# Reading a nanobody interface with an ADF-H domain protein

The starting design is a 116-residue nanobody (VHH) that sits against an ADF-H domain-containing protein from Agaricomycetes. Its framework covers a target helix, while its third binding loop, CDR3, reaches a neighbouring strand and loops.

Target sequence: MSRTVDIPQELKTALRKFRFARRDAGHAALVVKINKQKLIMEEVEQYDDISIEDLAEELPENSPRYVLLSYELIHSDGRKSFPLVLLNWAPTSSEMGLLTLHASALIDFQNTADVSKVIEVRDGAEGLTKESIDQKLLHG

Starting nanobody: QLQLVESGGGLVQAGGSLRLSCTASGSIGFAGWFRQGPGKEREFVAVITTNGGSTYYVDSVKGRFTISRDNAKNTLYLQMNSLKSEDTAVYYCAADDLENQDTGYWGKGTRVTVSS

Residues are numbered sequentially along each chain, not by an antibody scheme. The nanobody's Phe30, Phe34, Ala94 and Trp106 gather around target Phe20, and its Asp96 and Asp102 form salt bridges with target Arg19 and Arg22, respectively.

All structures and outcomes here are computed predictions, and real binding may differ. Each mutant is compared with the parent sequence, meaning the best design up to that point.

## N100Q

What happens when Asn100 in the nanobody's CDR3 becomes glutamine? Computed binding goes down. Asn100 only grazes target His75, Arg79 and Ser81, and glutamine offers the same amide on a longer arm. The mutant cannot be placed reliably, so contacts do not explain the loss.

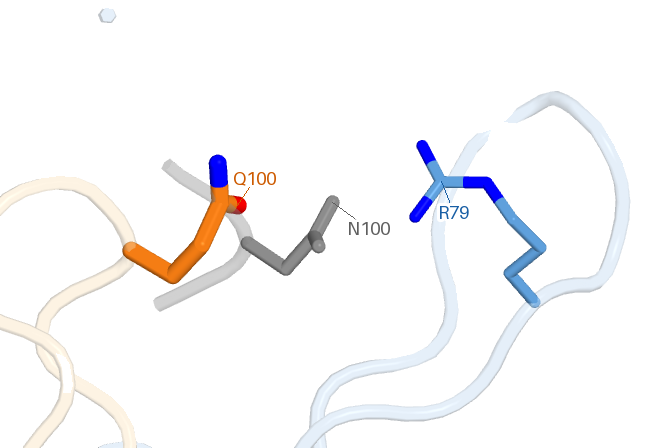
N100Q near target Arg79, with the old side chain in gray, the new one in orange and the target's residues in blue. Each close-up shows one of several predicted models, with close polar atoms joined by dashes; the text goes by what most predictions agree on, which may be fewer bonds.

## A94F

How does phenylalanine fare in place of Ala94, at the base of CDR3? It comes out far behind in the prediction. The alanine methyl rests against target Phe20, and the mutant has no dependable placement. A large ring probably lacks room among the surrounding aromatic side chains.

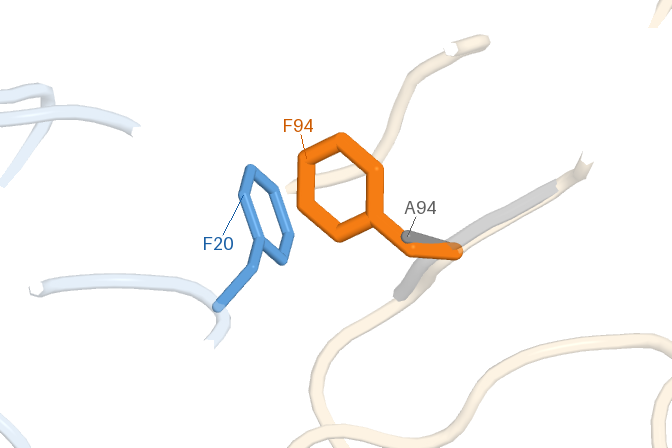
A94F beside target Phe20, with the mutant laid onto the parent's pose.

## Y56H and G104E

What follows from Y56H, beside CDR2, together with G104E in CDR3? The modelled interaction gets much weaker. Binder Tyr56 lightly touches target Asn111, and binder Gly104 skims target Phe20, Ala21 and Arg22. Glutamate may crowd a spot suited to glycine, but the mutant's pose is uncertain and neither substitution is tested alone.

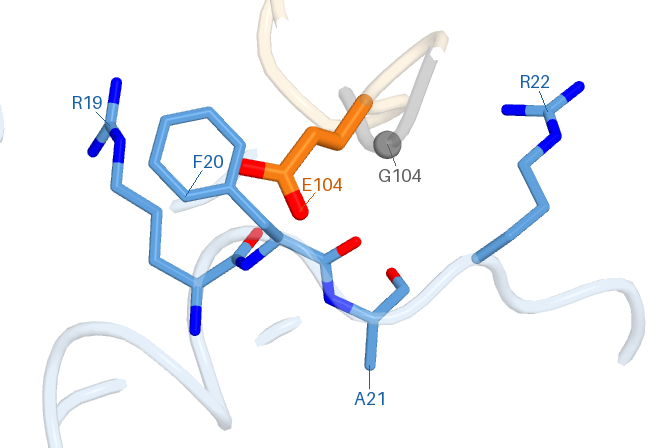
G104E laid onto the parent's pose, with target Arg19, Phe20, Ala21 and Arg22.

## T103E

Does an acidic side chain suit CDR3 position 103? With T103E, computed binding drops sharply. Binder Thr103 hydrogen-bonds through its backbone to target Arg22 and through its hydroxyl to the backbone of target Phe82. No reliable pose emerges for glutamate, whose length and charge may fit poorly here.

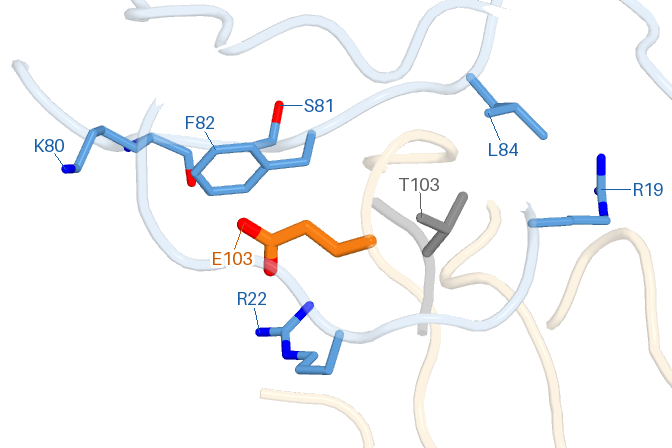
T103E overlaid on the parent's pose, among target Arg22, Ser81, Phe82 and Leu84.

## F30R and G104A

What do F30R in CDR1 and G104A in CDR3 do together? The pair falls far behind in the prediction. Binder Phe30 lies against target Arg19, Phe20 and Asp114, while binder Gly104 just reaches the target near Ala21. Arginine adds charge and alanine restricts the backbone, but with the mutant's placement unresolved, the cause remains open.

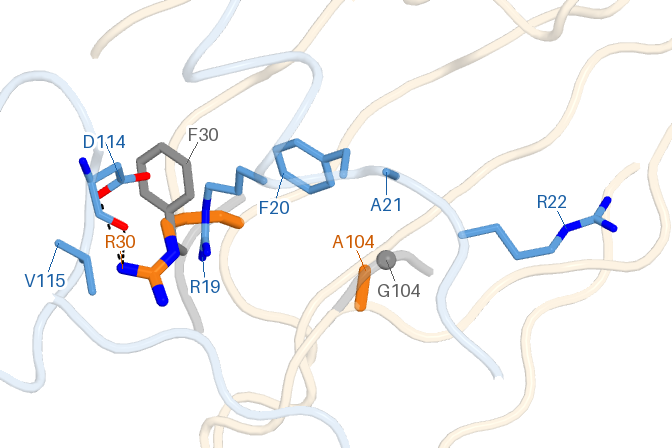
F30R and G104A with target Arg19, Phe20, Ala21, Arg22 and Asp114.

## N100Q and T103V

How does CDR3 respond to N100Q combined with T103V? Computed binding goes down steeply, and no trustworthy pose remains. Valine resembles threonine in shape but lacks the hydroxyl that bonds to the backbone of target Phe82. N100Q alone, at the interface's edge, costs less, which suggests that valine adds to the loss.

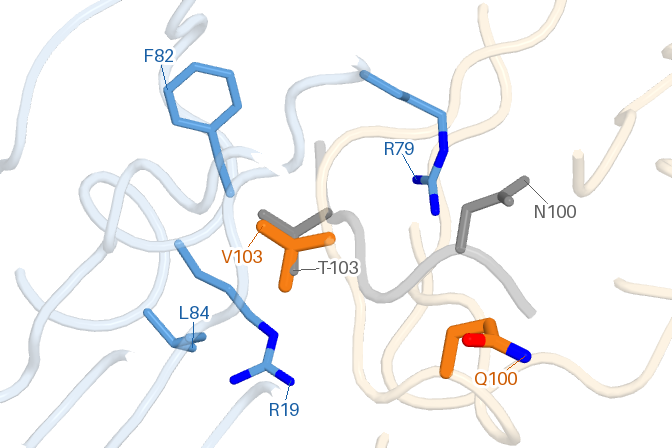
T103V and N100Q with target Arg19, Arg79, Phe82 and Leu84.

## N100L

What if the nanobody's Asn100 becomes a nonpolar leucine? The modelled interaction gets weaker, and the starting design remains the parent sequence. Asparagine's light contacts near target Arg79 give way to an uncertain pose. Since glutamine also loses, this loop position may prefer asparagine's particular size and polarity.

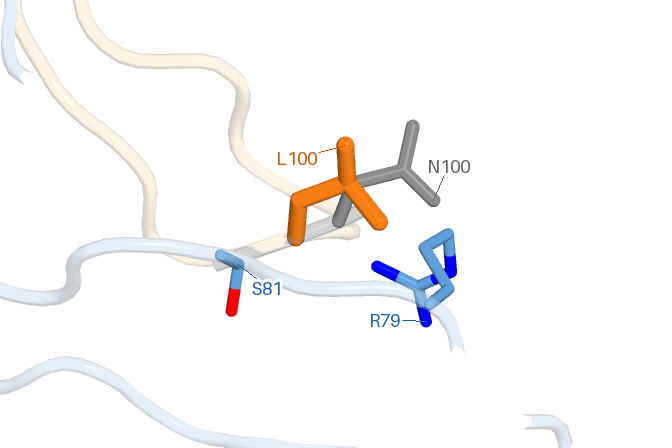
N100L laid onto the parent's pose near target Arg79 and Ser81.

## F30G

What comes of removing the side chain of Phe30 in CDR1? Computed binding goes up greatly, and F30G enters the parent sequence. Glycine only brushes target Arg19, Phe20 and Asp114, where the ring made fuller contact. Elsewhere, the backbone of binder Asn100 gains a hydrogen bond to target Arg79, and binder Thr103 meets target Leu84. Less bulk, or a freer backbone, may let the nanobody seat better.

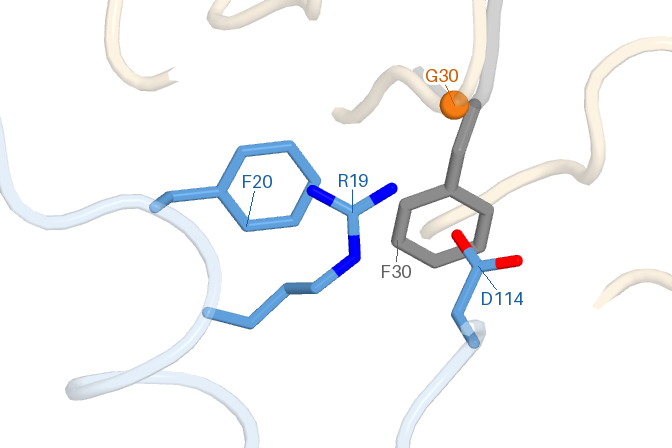
F30G beside target Arg19, Phe20 and Asp114.

## D102E

Does it matter if Asp102 in CDR3 lengthens to glutamate? This mutant comes out far behind in the prediction. The acid's salt bridge moves from target Arg22 to Arg79, and binder residues 100, 101 and 103 lose backbone hydrogen bonds. Binder Arg42 also ends up near the like-charged target Arg22. These costs apparently outweigh new contacts with target Arg16, Ser81 and Asp114.

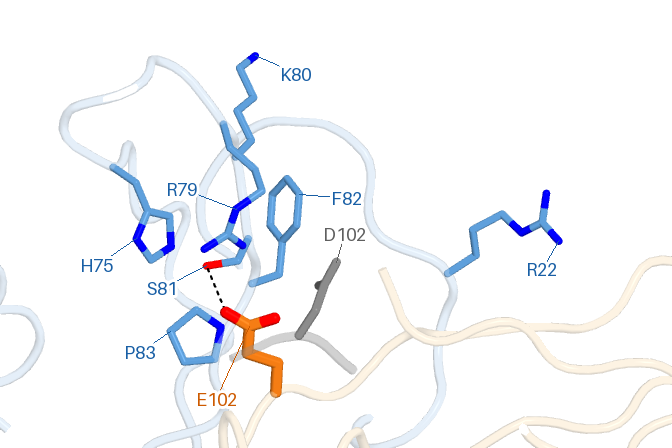
D102E with target Arg22, Arg79, Ser81 and Phe82.

## T103I

How does isoleucine do at CDR3 position 103? The modelled interaction gets stronger, so T103I is carried forward. Isoleucine nestles against target Arg23, Phe82 and Leu84, with a backbone-to-backbone hydrogen bond to Phe82. This patch seems to reward a larger nonpolar side chain.

The pose also shifts: binder Val47 meets target Arg16, and binder Thr50 hydrogen-bonds to target Asp114. In exchange, binder Asn100 and Gln101 lose their backbone bonds to target Arg79 and Ser81, and binder Asp102 loses its salt bridge.

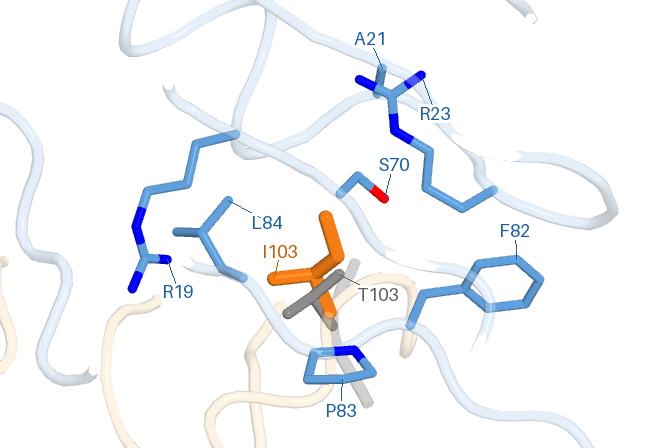
T103I among target Arg23, Phe82, Pro83 and Leu84.

## D102E alongside Ile103

What does D102E do now that the nanobody carries Ile103? Computed binding again falls sharply. Aspartate simply leans on target Ser81, whereas glutamate also hydrogen-bonds to it and reaches Phe82 and Pro83. However, binder Gln101 loses contact with target Val115 and the backbones of Asp114 and Ser116, gaining a different bond to Ser116. Disturbing this neighbour may cancel the local gain.

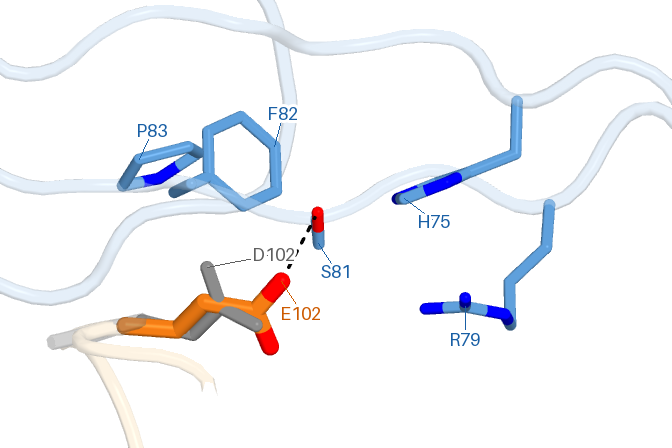
D102E beside target Ser81, Phe82 and Pro83.

## T49H and D102E

What if D102E is paired with T49H in CDR2? The mutant comes out ahead in the prediction, and both substitutions join the parent sequence. Histidine keeps threonine's contact with target Asp114 and adds a hydrogen bond to the backbone of target Asn111. Binder Glu102 again engages target Ser81, Phe82 and Pro83. Because D102E alone loses on the same parent, histidine appears to make the difference, though whether it needs the glutamate is untested.

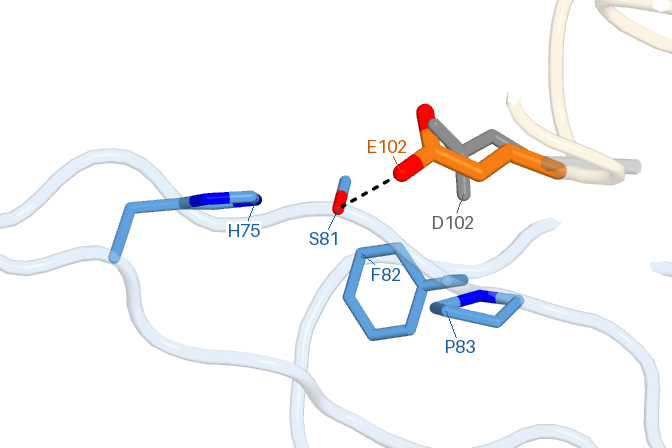
D102E with target His75, Ser81, Phe82 and Pro83.

## G30N

Does a small polar side chain suit CDR1 position 30? G30N makes the modelled interaction much weaker. Asparagine turns glycine's faint contacts into a hydrogen bond with target Asp114 and closer contact with Arg19. Meanwhile, binder His49 loses its bond to target Asn111, and binder Thr50 its backbone bond to target Asp114. A side chain here seems to compete with CDR2.

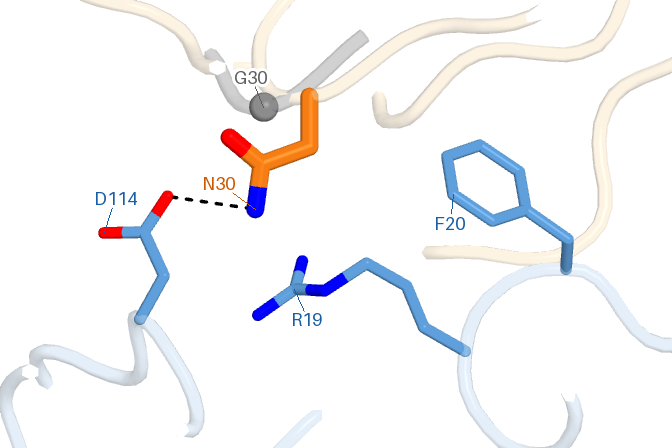
G30N near target Arg19, Phe20 and Asp114.

## H49L

How does leucine compare with His49 in CDR2? Computed binding goes down by a wide margin. Leucine still lies against target Asp114, but its side chain cannot hydrogen-bond to the backbone of target Asn111. Histidine's value therefore probably comes from its polar ring more than its bulk.

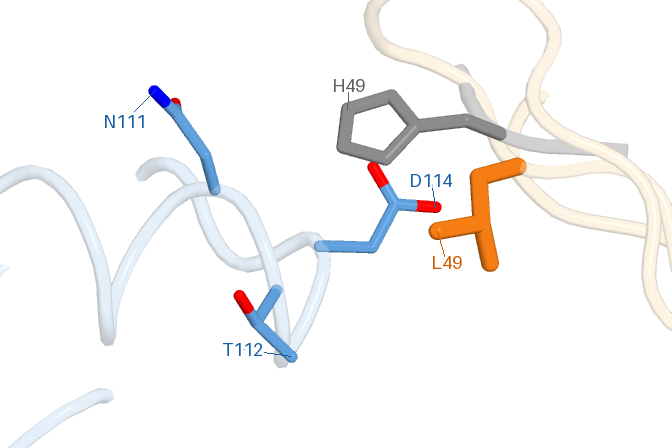
H49L with target Asn111, Thr112 and Asp114.

## H49T and T50S

What is the effect of H49T and T50S, side by side in CDR2? Together they land far behind in the prediction. Serine preserves the hydrogen bonds to target Asp114, but binder Thr49 lacks histidine's bond to target Asn111. A new bond from binder Gln101 to the backbone of target Lys117 does not compensate. Losing histidine is the likelier cause, since the earlier Thr49 mutant, identical except for T50S, also fares poorly.

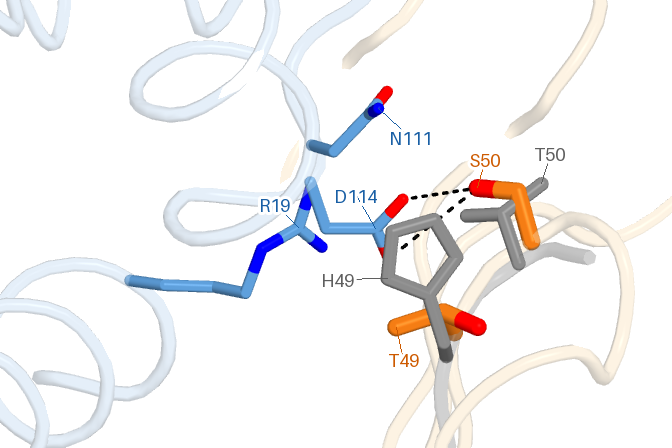
T50S and H49T with target Arg19, Asn111 and Asp114.

## G30Y and A94G

What happens when G30Y adds a ring to CDR1 and A94G trims the base of CDR3? The modelled interaction becomes far weaker, with no reliable placement. Tyrosine restores bulk where glycine hardly meets the target, and A94G removes the methyl that touches target Phe20. Either could be responsible.

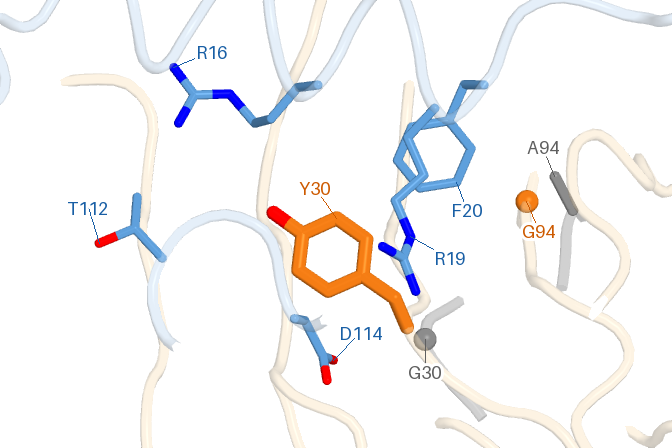
G30Y and A94G with target Arg16, Arg19, Phe20 and Asp114.

## I103T

What if CDR3 position 103 returns to threonine? Computed binding declines steeply. Threonine retains the backbone bond to target Phe82 and contact with Leu84, but loses isoleucine's packing against Arg23 and Phe82. Although binder His49 gains a hydrogen bond to target Asn111, the nonpolar contact appears to matter more.

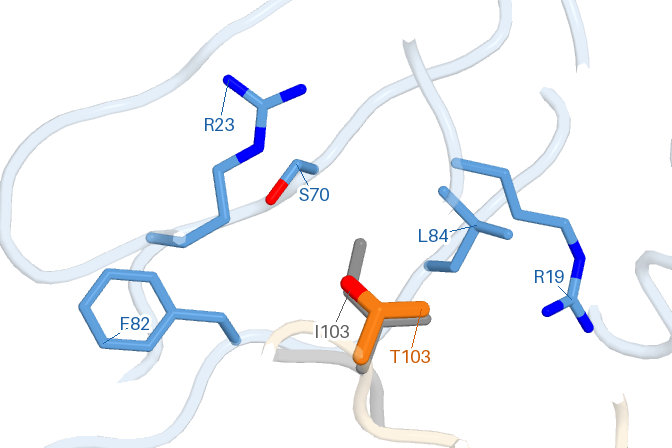
I103T among target Arg23, Phe82 and Leu84.

## A31I

How does isoleucine fare in place of Ala31 in CDR1? In the prediction it comes out far behind the parent sequence. Either side chain only grazes target Phe20, and binder Gln101 gains contact with target Ser116, so the contacts leave this loss unexplained.

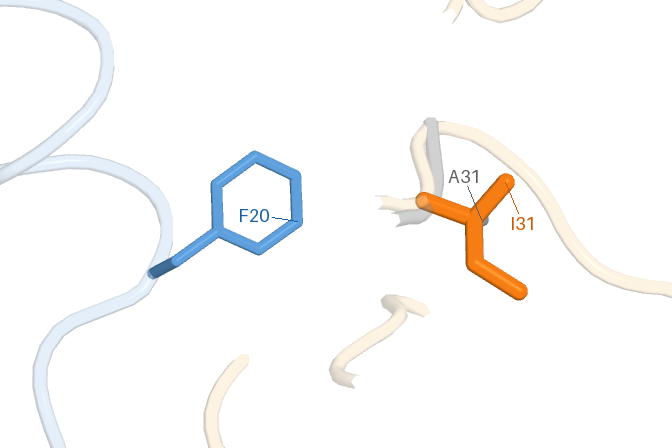
A31I beside target Phe20.

## The design carrying F30G, T49H, D102E and T103I

The best design overall comes out far ahead of the starting nanobody in the prediction, and its interface is modelled with confidence.

Final nanobody: QLQLVESGGGLVQAGGSLRLSCTASGSIGGAGWFRQGPGKEREFVAVIHTNGGSTYYVDSVKGRFTISRDNAKNTLYLQMNSLKSEDTAVYYCAADDLENQEIGYWGKGTRVTVSS

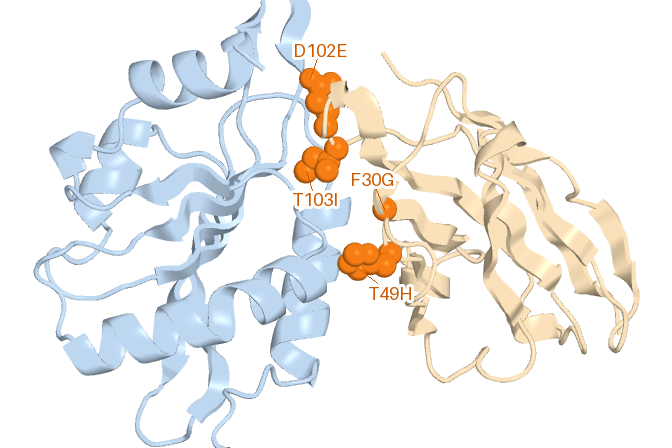
The whole final complex, with the target in pale blue, the binder in pale orange and the side chains that differ from the start as orange spheres.

## What this target wants from a binder

At the target helix, the predictions favor a nonpolar surround for Phe20, supplied by binder Phe34, Val47, Ala94 and Trp106. Binder Phe44, Val47 and Tyr56 flank target Arg16, and binder Asp96 pairs with target Arg19. Most of these positions are never varied, so their roles rest on the modelled structure.

In CDR3, the predictions favor a nonpolar isoleucine at 103 against target Arg23, Phe82 and Leu84, with binder Gln101 hydrogen-bonding to target Leu84 and Ser116. In CDR2, they favor hydrogen-bonding side chains: His49 for the backbone of target Asn111, and Thr50 for target Asp114. Binder Glu102 comes out ahead only in the company of His49.

The predictions also favor keeping the binder small at Gly30, Ala31 and Ala94. They argue against bulk at those sites, leucine or threonine in place of His49, glutamate or threonine at 103 and, on the starting design, glutamine or leucine at 100. Above all, they discourage gaining a local contact at the expense of hydrogen bonds made by neighbouring residues.